The starting design is a 115-residue nanobody (VHH) modelled against a MarR family winged helix-turn-helix transcriptional regulator from Bacillota. Every structure and effect described here comes from computational prediction, and none is measured.

Target sequence: MEYNNNFLHWFKQIGEMIEKNGNSKLKDFGLTLSQCHILVYLRHKEEFQASYKEIETISKVAQSSAASMISRLEARGFVKTFTAKTDKRIKLLELTELGKSCVEATAKYIDELENELFEKLTEEEKQTLFVLLIKITN

Starting design: QVQLQESGGGLVQAGGSLRLSCAASGSTISSYLTTWYRQAPGKQREWVATMNKSGNTAYASSVEGRFTLSRDNAKNTVYLQMNSLKPEDTAVYYCNLRVGDADYWGQGTQVTVSS

The two are predicted to dock like this:
């Protein structure tokens, strides 16, 4: 009872629910939610490229975990990897045409995930939640 | 490439109004979070207001009731209407667009409120 009134546990439960449901919706594409976020990030980057360091940062994971996710995406043909022409120590990845198509094909399932999360809330309740979440994250 | 250009800053008397604009190119501004920050000399950058893709808005307590966000999707532009300006609103105002986990920033526009 005291434990269930702790907002930290509710945020953790919501985060776990989002990841589980997102992974389920993306299963037929062979993607996790985290991998899909990498592809979406690249889709909006100049020349659809990013460094491995950028991927570590946005994924909030260790270097080895980021490298593993990138390797799986490359094996699926969604990205290609190379070293920067200006500095061979800098590893880069670029979204392929297949990767761009994958981002487009999965977009509706990501929208469904958000809609299902909030389906029991009114528009006014969603506005209130937005205001509260922005305040606690700023 | 995503680029943001702020405009509309200037010198205004206390009690006056200004409208700031943040025009985007290379991305659709209405698809993402748009945030205004401000930074006064010698101070840390301060959150001012945020609008999400649905048009929901949130404001810092220091500006709530005086500042209003709006959006013109045809011009790919977000506006910050600043009313009842105070000398403490003096700062460089920055627009931020969050595209996924990437942040894009404009170069800022100066707002100076004289007493």
């Amino acid at each position: 009872m005291e434990y269930n009134n702790n907002f930290l546990h509710w945020f953790k439960q919501i985060g776990e629910m989002i990841e589980k449901n997102g992974n389920s919706k993306l299963k037929d594409f062979g993607l996790t939610l985290s991998q899909c976020h990498i592809l979406v990030y690249l889709r909006h980057k100049e020349e659809f490229q990013a460094s491995y360091k950028e991927i570590e940062t946005i994924s909030k994971v260790a270097q080895s975990s980021a490298a593993s996710m990138i390797s799986r995406l490359e094996a699926r043909g969604f990205v290609k990897t190379f070293t920067a022409k200006t500095d061979k120590r800098i590893k880069l990845l670029e979204l392929t045409e297949l990767g761009k198509s994958c981002v487009e094909a999965t977009a509706k399932y990501i929208d469904e995930l958000e809609n299902e999360l909030f389906e029991k809330l009114t528009e006014e309740e969603k506005q209130t939640l937005f205001v509260l979440l922005i305040k606690i994250t700023n | 490439q995503v680029q943001l250009q702020e405009s509309g800053g200037g010198l205004v008397q206390a009690g006056g109004s200004l409208r700031l604009s943040c025009a985007a190119s290379g991305s659709t501004i209405s698809s993402y979070l748009t945030t205004w920050y401000r930074q006064a000399p010698g101070k840390q950058r301060e959150w001012v207001a945020t609008m999400n893709k649905s048009g929901n808005t949130a404001y810092a307590s220091s500006v709530e009731g005086r500042f209003t966000l709006s959006r013109d999707n045809a011009k790919n532009t977000v506006y910050l209407q600043m009313n009842s300006l105070k000398p403490e609103d003096t700062a460089v105002y920055y627009c931020n667009l969050r595209v996924g986990d990437a942040d894009y920033w404009g170069q800022g526009t100066q707002v100076t409120v004289s007493s």

Numbering runs sequentially along each chain, with no antibody scheme. The nanobody spans two mostly helical patches. Its CDR2 and framework Trp47 lie against target Gln127, Phe130, Val131, Ile134 and Asn138, while CDR1 and CDR3 meet target Tyr41, His44 and Ile58. Each variant is built on the running best, initially this design.

## Asn56→Arg

Binder Asn56, in CDR2, rests against target Gln127 and Phe130. With arginine here, the binder is predicted to outperform the starting design, and it becomes the running best.

Arg56 keeps both contacts, forms a salt bridge with target Glu123, hydrogen-bonds to Gln127 and reaches Lys126. The pose shifts, bringing binder Thr28 into hydrogen bonds with target His44. The longer reach may help, but the gain cannot be pinned on the salt bridge alone.

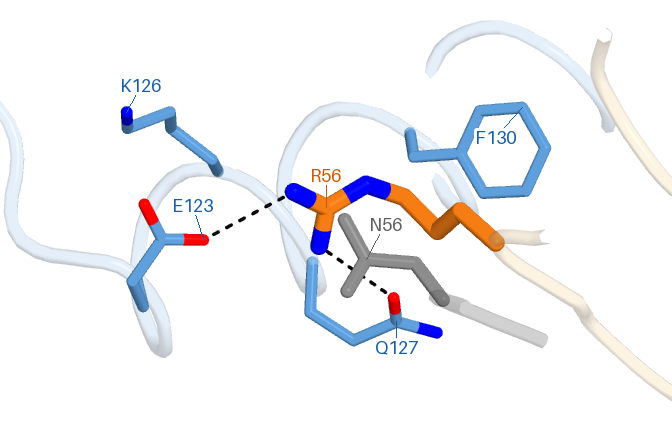
Asn56→Arg, with the old side chain in gray, the new one in orange, and target Glu123, Lys126, Gln127 and Phe130 in blue. Only one of the repeated predictions is pictured each time, with dashes for its possible hydrogen bonds; the description keeps to bonds found in a majority of the models.

## Thr57→Ile

Binder Thr57, in CDR2, hydrogen-bonds through its backbone to target Gln127. In the presence of isoleucine, predicted binding appears essentially unaffected, and threonine stays. The bond persists, which probably explains the tolerance: it does not involve the side chain.

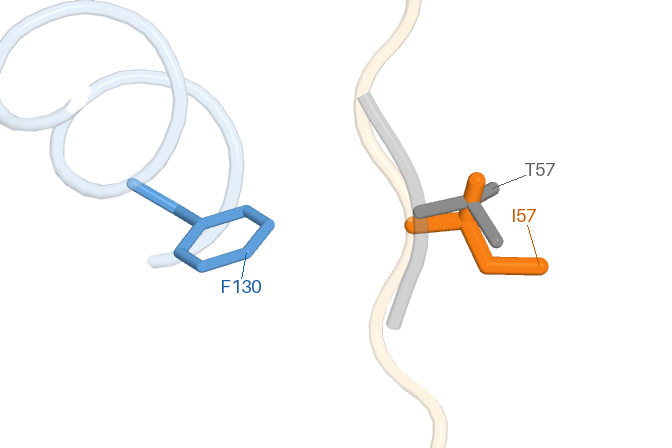
Thr57→Ile beside target Phe130.

## Tyr32→Ile

Binder Tyr32, in CDR1, only grazes target Val40, Tyr41 and His44. The prediction for isoleucine is greatly impaired binding, and the substitution is dropped.

The variant cannot be placed reliably on the target. Such light contacts do not explain so large a loss, though the ring may support the binder's own loops.

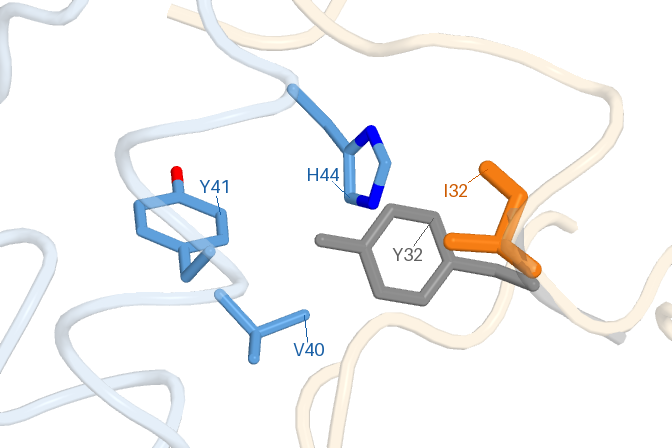
Tyr32→Ile laid onto the earlier pose, with target Val40, Tyr41 and His44.

## Ala58→Lys

Binder Ala58, in CDR2, sits against target Phe130. Once lysine is introduced, the design becomes a far weaker binder in the model, so alanine stays.

No dependable pose emerges. A long, charged side chain probably cannot fit where a methyl group meets a hydrophobic helix face.

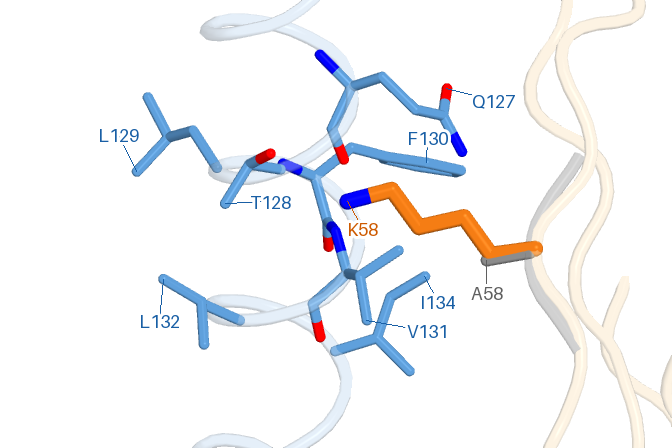
Ala58→Lys laid onto the earlier pose, with target residues including Gln127, Phe130, Val131 and Ile134.

## Thr57→Ala + Ala58→His + Tyr104→Thr

Binder Thr57 bonds through its backbone to target Gln127, and binder Ala58 touches target Phe130. In CDR3, Tyr104 brushes target Tyr41, Thr57 and Ile58. Computed binding is greatly weakened relative to the running best, and none of the three substitutions is kept.

The binder's placement is uncertain. Crowding by His58 is plausible, but this variant cannot separate the three effects.

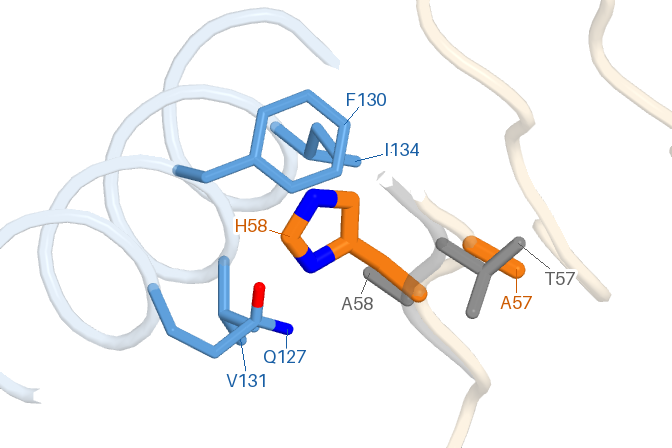
Ala58→His and Thr57→Ala laid onto the earlier pose, with target Gln127, Phe130, Val131 and Ile134.

## Tyr104→Asn

Here binder Tyr104, with its light contacts to target Tyr41, Thr57 and Ile58, changes alone. Swapping in asparagine is expected to leave a weaker binder, so tyrosine stays.

Asn104 finds no lasting contact. Binder Asp101 gains a salt bridge to target Lys60 but loses its backbone hydrogen bonds to target Ile58 and Lys60, suggesting that the tyrosine helps position CDR3.

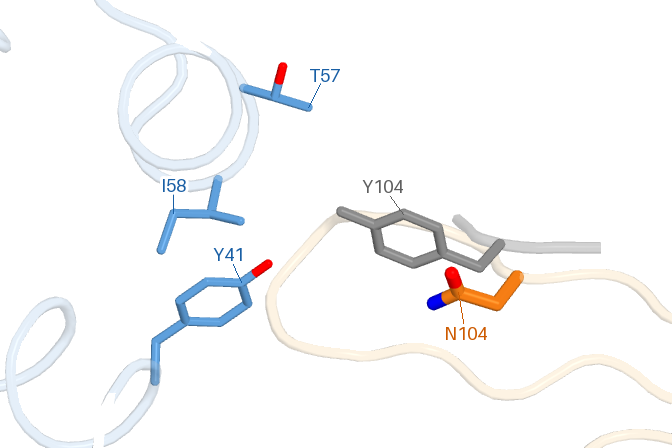
Tyr104→Asn with target Tyr41, Thr57 and Ile58.

## Ser27→Asp

Binder Ser27, in CDR1, is in marginal contact with target His44 and Lys45. The aspartate variant is predicted to outperform the running best and is carried forward.

Asp27 itself only skims target His44, but the pose shifts. Binder Ala58 meets target Ile134, binder Val99 meets target His44, and binder Asp101 hydrogen-bonds to target His37, while binder Thr28 lets go of target His44. The benefit seems to come from this reseating.

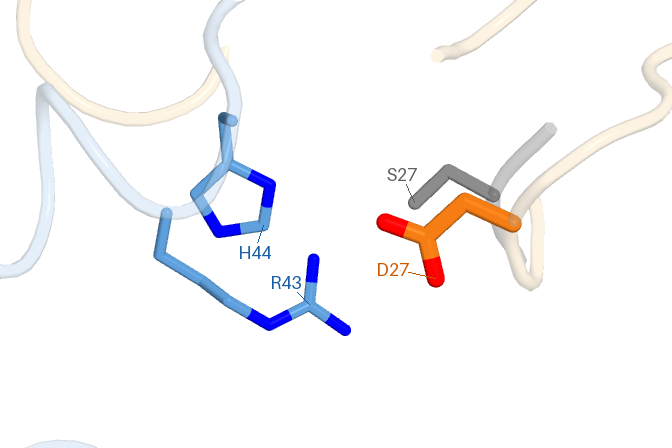
Ser27→Asp with target Arg43 and His44, the old binder laid onto the new pose.

## Ala102→Leu

Binder Ala102, in CDR3, lies against target Tyr41. With leucine present, modelled binding appears about the same, and alanine is retained. Leu102 also reaches target His44 and Lys45, so there seems to be room here but little reward for filling it.

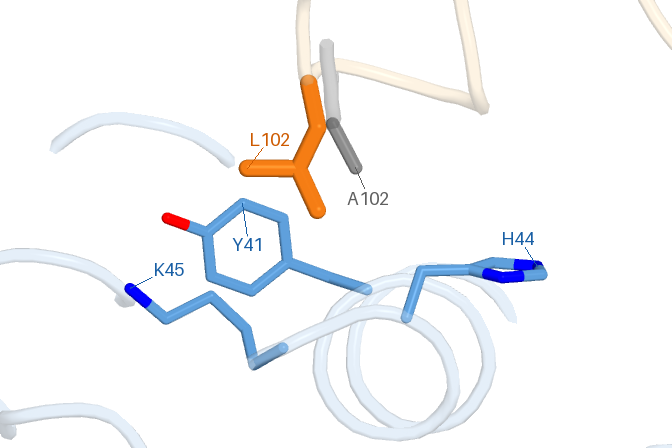
Ala102→Leu with target Tyr41, His44 and Lys45.

## Val99→Phe

Binder Val99, in CDR3, contacts target His44. The model gives improved binding for phenylalanine, and this variant becomes the running best.

Phe99 covers target Val40 as well as His44, and binder Ala102 now touches that histidine too. The larger ring probably fills hydrophobic space along the helix that valine leaves open.

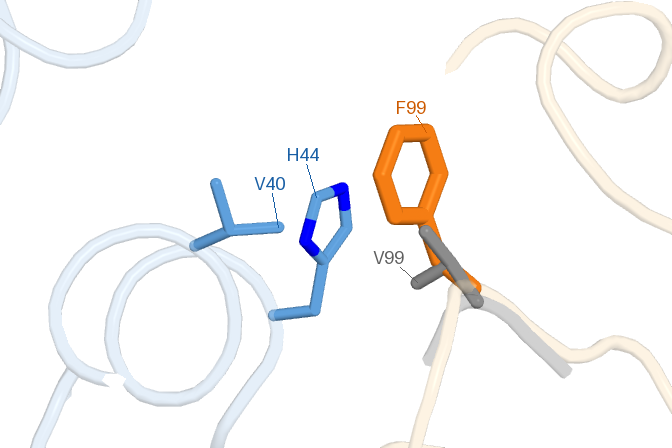
Val99→Phe with target Val40 and His44.

## Asp27→Ser

Binder Asp27 lies just within reach of target Arg43 and His44. Once serine is restored, the design becomes a weaker predicted binder, so aspartate stays.

Ser27 hydrogen-bonds to the backbone of target His44 and contacts Lys45. The pose shifts, and binder Gly26 and Thr28 form backbone bonds with target Glu46 and His44, respectively. However, binder Tyr32 leaves target His44, and binder Ala58 leaves target Ile134. In this background, the new bonds apparently do not repay the lost packing.

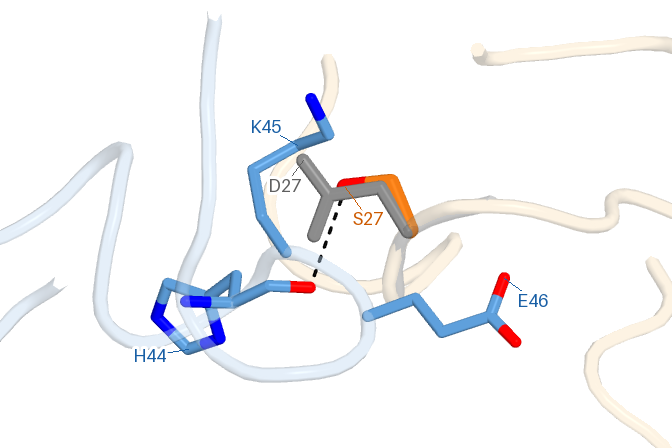
Asp27→Ser with target His44, Lys45 and Glu46, the old binder laid onto the new pose.

## Ala58→Trp + Phe99→Ala + Tyr104→Leu

Binder Ala58 nestles among target Phe130, Val131 and Ile134. Binder Phe99 covers target Val40 and His44, and binder Tyr104 hydrogen-bonds to that histidine's backbone. Predicted binding is sharply weakened relative to the running best, and the set is discarded.

There is no trustworthy pose to inspect. Added bulk at position 58 or the loss of either CDR3 ring could be responsible.

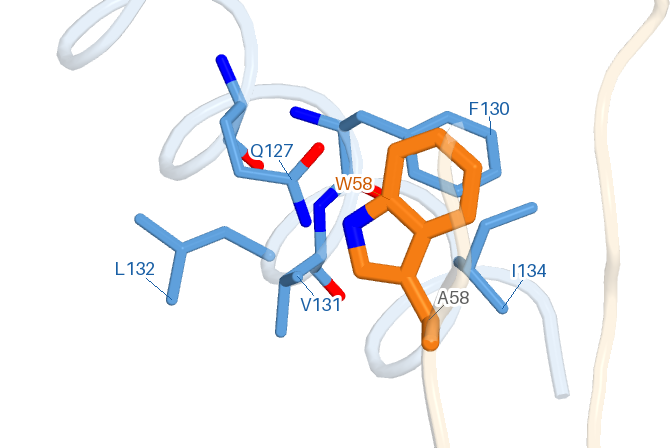
Ala58→Trp laid onto the earlier pose, with target Gln127, Phe130, Val131, Leu132 and Ile134.

## Ala58→Lys in the current background

Binder Ala58 now touches target Val131 and Ile134 as well as Phe130. Swapping in lysine is expected to leave a far weaker binder, and alanine is kept. Again the model finds no convincing placement, which suggests that the intolerance belongs to the site and survives the changes in CDR1 and CDR3.

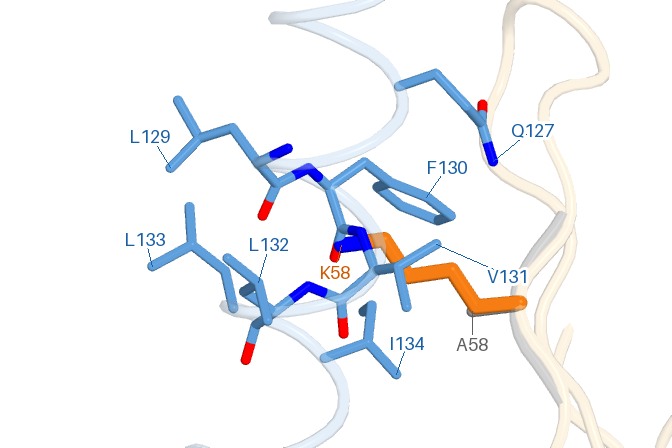
Ala58→Lys laid onto the earlier pose, with target residues including Phe130, Val131 and Ile134.

## Asp101→Ile

Binder Asp101, in CDR3, hydrogen-bonds to target His37 and lies against Tyr41 and Ile58. The isoleucine variant is predicted to underperform the running best by a wide margin and is dropped.

Ile101 contacts target Thr57 and Ile58 but no longer His37 or Tyr41. Binder Ala58 and Ala102 also lose target Ile134 and His44, respectively. A branched side chain with no polar group may suit this spot poorly.

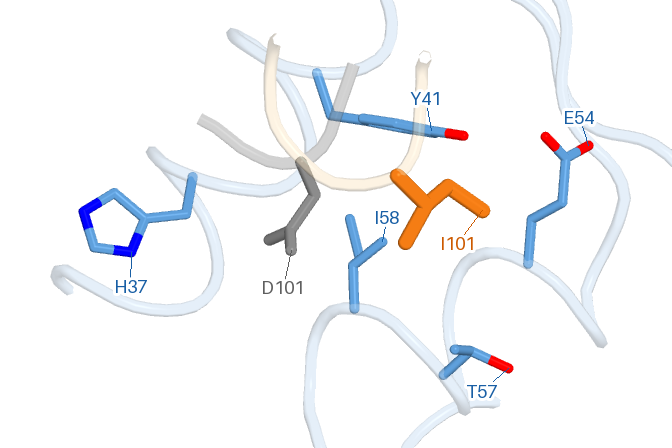
Asp101→Ile with target His37, Tyr41, Glu54, Thr57 and Ile58.

## Arg56→Thr

Binder Arg56 pairs with target Glu123 and lies along Gln127, Phe130 and the like-charged Lys126. In the presence of threonine, computed binding appears largely unaffected, and arginine stays.

Thr56 retains only target Gln127 and Phe130, and some contacts elsewhere lapse, including a hydrogen bond from binder Tyr37 to target Asn138. The salt bridge thus seems dispensable, perhaps because repulsion from target Lys126 offsets it.

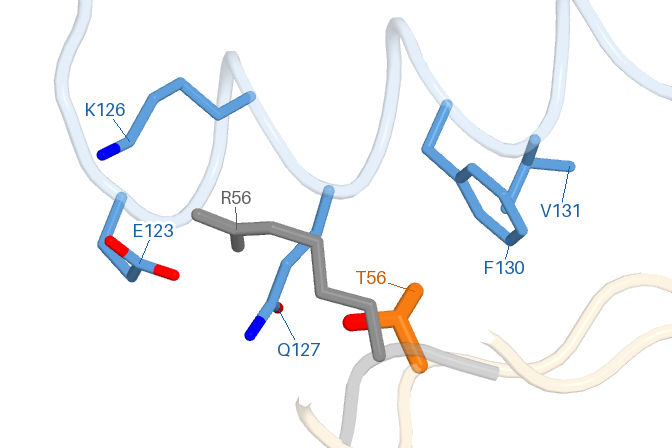
Arg56→Thr with target Glu123, Lys126, Gln127, Phe130 and Val131.

## Ala58→Leu

Binder Ala58 faces the hydrophobic cluster of target Phe130, Val131 and Ile134. The prediction for leucine is severely impaired binding, so alanine remains.

The complex cannot be modelled with confidence. Since a nonpolar residue fails as lysine does, size is a likelier obstacle than charge.

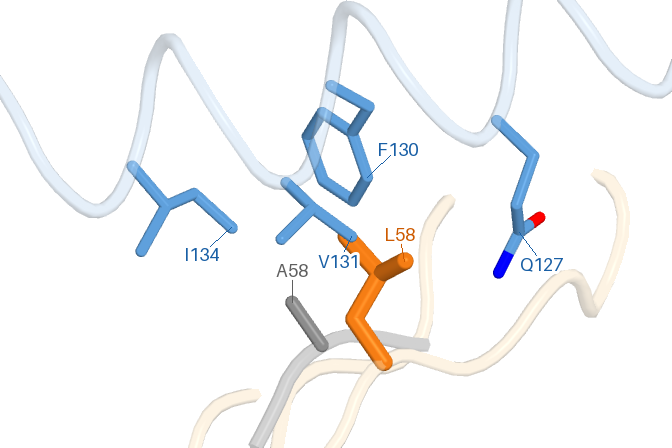
Ala58→Leu laid onto the earlier pose, with target Gln127, Phe130, Val131 and Ile134.

## Asn52→Ile

Binder Asn52, in CDR2, leans on target Phe130. Once isoleucine is introduced, the design becomes a weaker binder in the model, and asparagine is kept.

Ile52 still meets target Phe130, but binder Arg56 trades target Glu123 for Glu124, and binder Tyr32 and Tyr37 lose contacts with target His44 and Asn138, respectively. Asparagine may help align CDR2 on the helix.

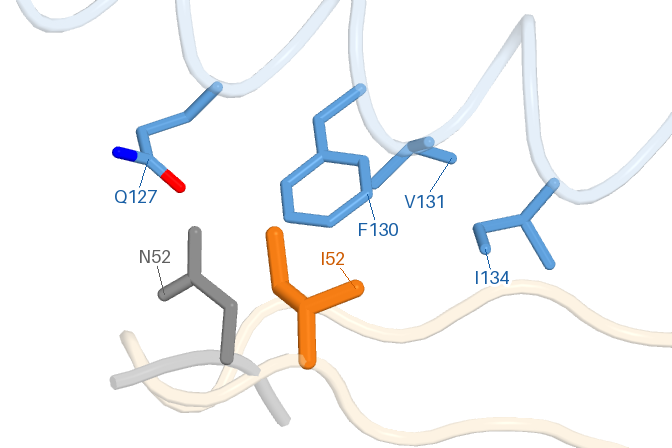
Asn52→Ile with target Gln127, Phe130, Val131 and Ile134.

## Asp27→Ser + Thr57→Ile + Asp101→Tyr

Binder Asp27 grazes target Arg43 and His44, binder Thr57 bonds to target Gln127, and binder Asp101 engages target His37, Tyr41 and Ile58. Predicted binding is improved relative to the running best, and all three substitutions are carried forward.

The pose shifts. Tyr101 lies along target Ile58, Ser59 and Lys60, with a backbone hydrogen bond to Ile58. With Ser27, CDR1 again bonds to the backbone of target His44 and Glu46, and binder Ile57 keeps the bond to target Gln127. Binder Tyr32 and Trp47 give up some packing.

Alone, Asp27→Ser is unfavorable, and Thr57→Ile is neutral in an earlier background. Tyr101 may therefore make the shifted pose worthwhile, but no variant isolates it.

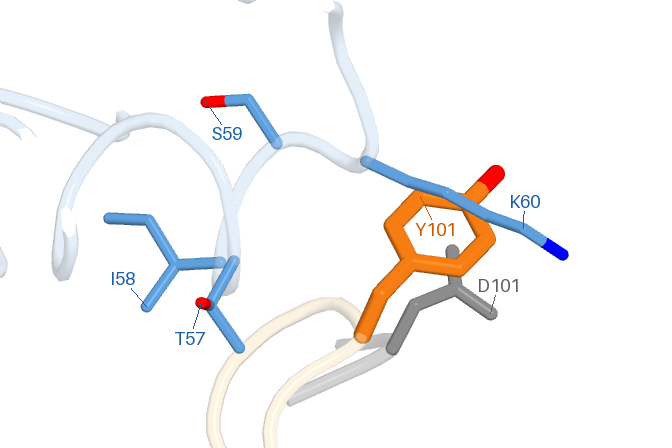
Asp101→Tyr with target Thr57, Ile58, Ser59 and Lys60, the old binder laid onto the new pose.

## What the predictions favor

The best design overall carries Asn56→Arg + Thr57→Ile + Val99→Phe + Asp101→Tyr, with position 27 back at serine. Its predicted binding is far better than the starting design's, and its interface is modelled with confidence.

Final design: QVQLQESGGGLVQAGGSLRLSCAASGSTISSYLTTWYRQAPGKQREWVATMNKSGRIAYASSVEGRFTLSRDNAKNTVYLQMNSLKPEDTAVYYCNLRFGYADYWGQGTQVTVSS

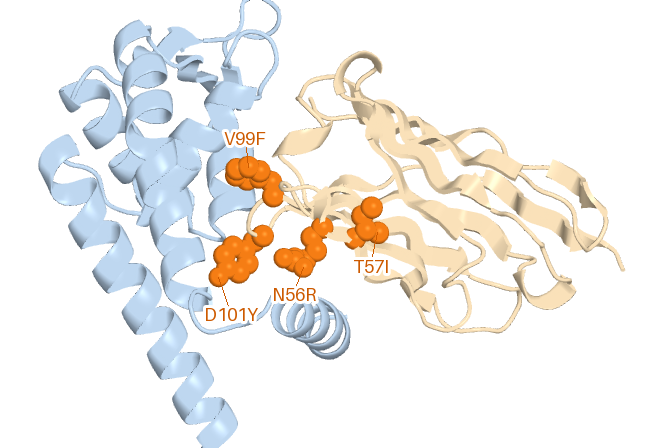
The final complex, with the target in pale blue, the binder in pale orange and side chains that differ from the start as orange spheres.

At the target helix bearing Phe130 and Ile134, the predictions favor a close approach by binder Trp47, Thr50, Asn52 and Ala58, with binder Tyr37 bonding to target Asn138. Position 58 is best kept small, and position 52 prefers asparagine to isoleucine. Position 56 accepts arginine or threonine, and position 57 threonine or isoleucine.

At the other patch, they favor aromatic side chains in CDR3: Phe99 against target His37, Val40, Tyr41 and Ile58; Tyr101 along target Ile58 to Lys60; and Tyr104 hydrogen-bonded to target Tyr41. Binder residues 26 to 28 hold the target backbone at His44 and Glu46. Binder position 27 depends on context, with aspartate preferred alongside Asp101 and serine working alongside Ile57 and Tyr101.

The predictions argue against enlarging binder Ala58, placing isoleucine at positions 32, 52 or 101, or removing the ring of Tyr104, even where its contacts look slight.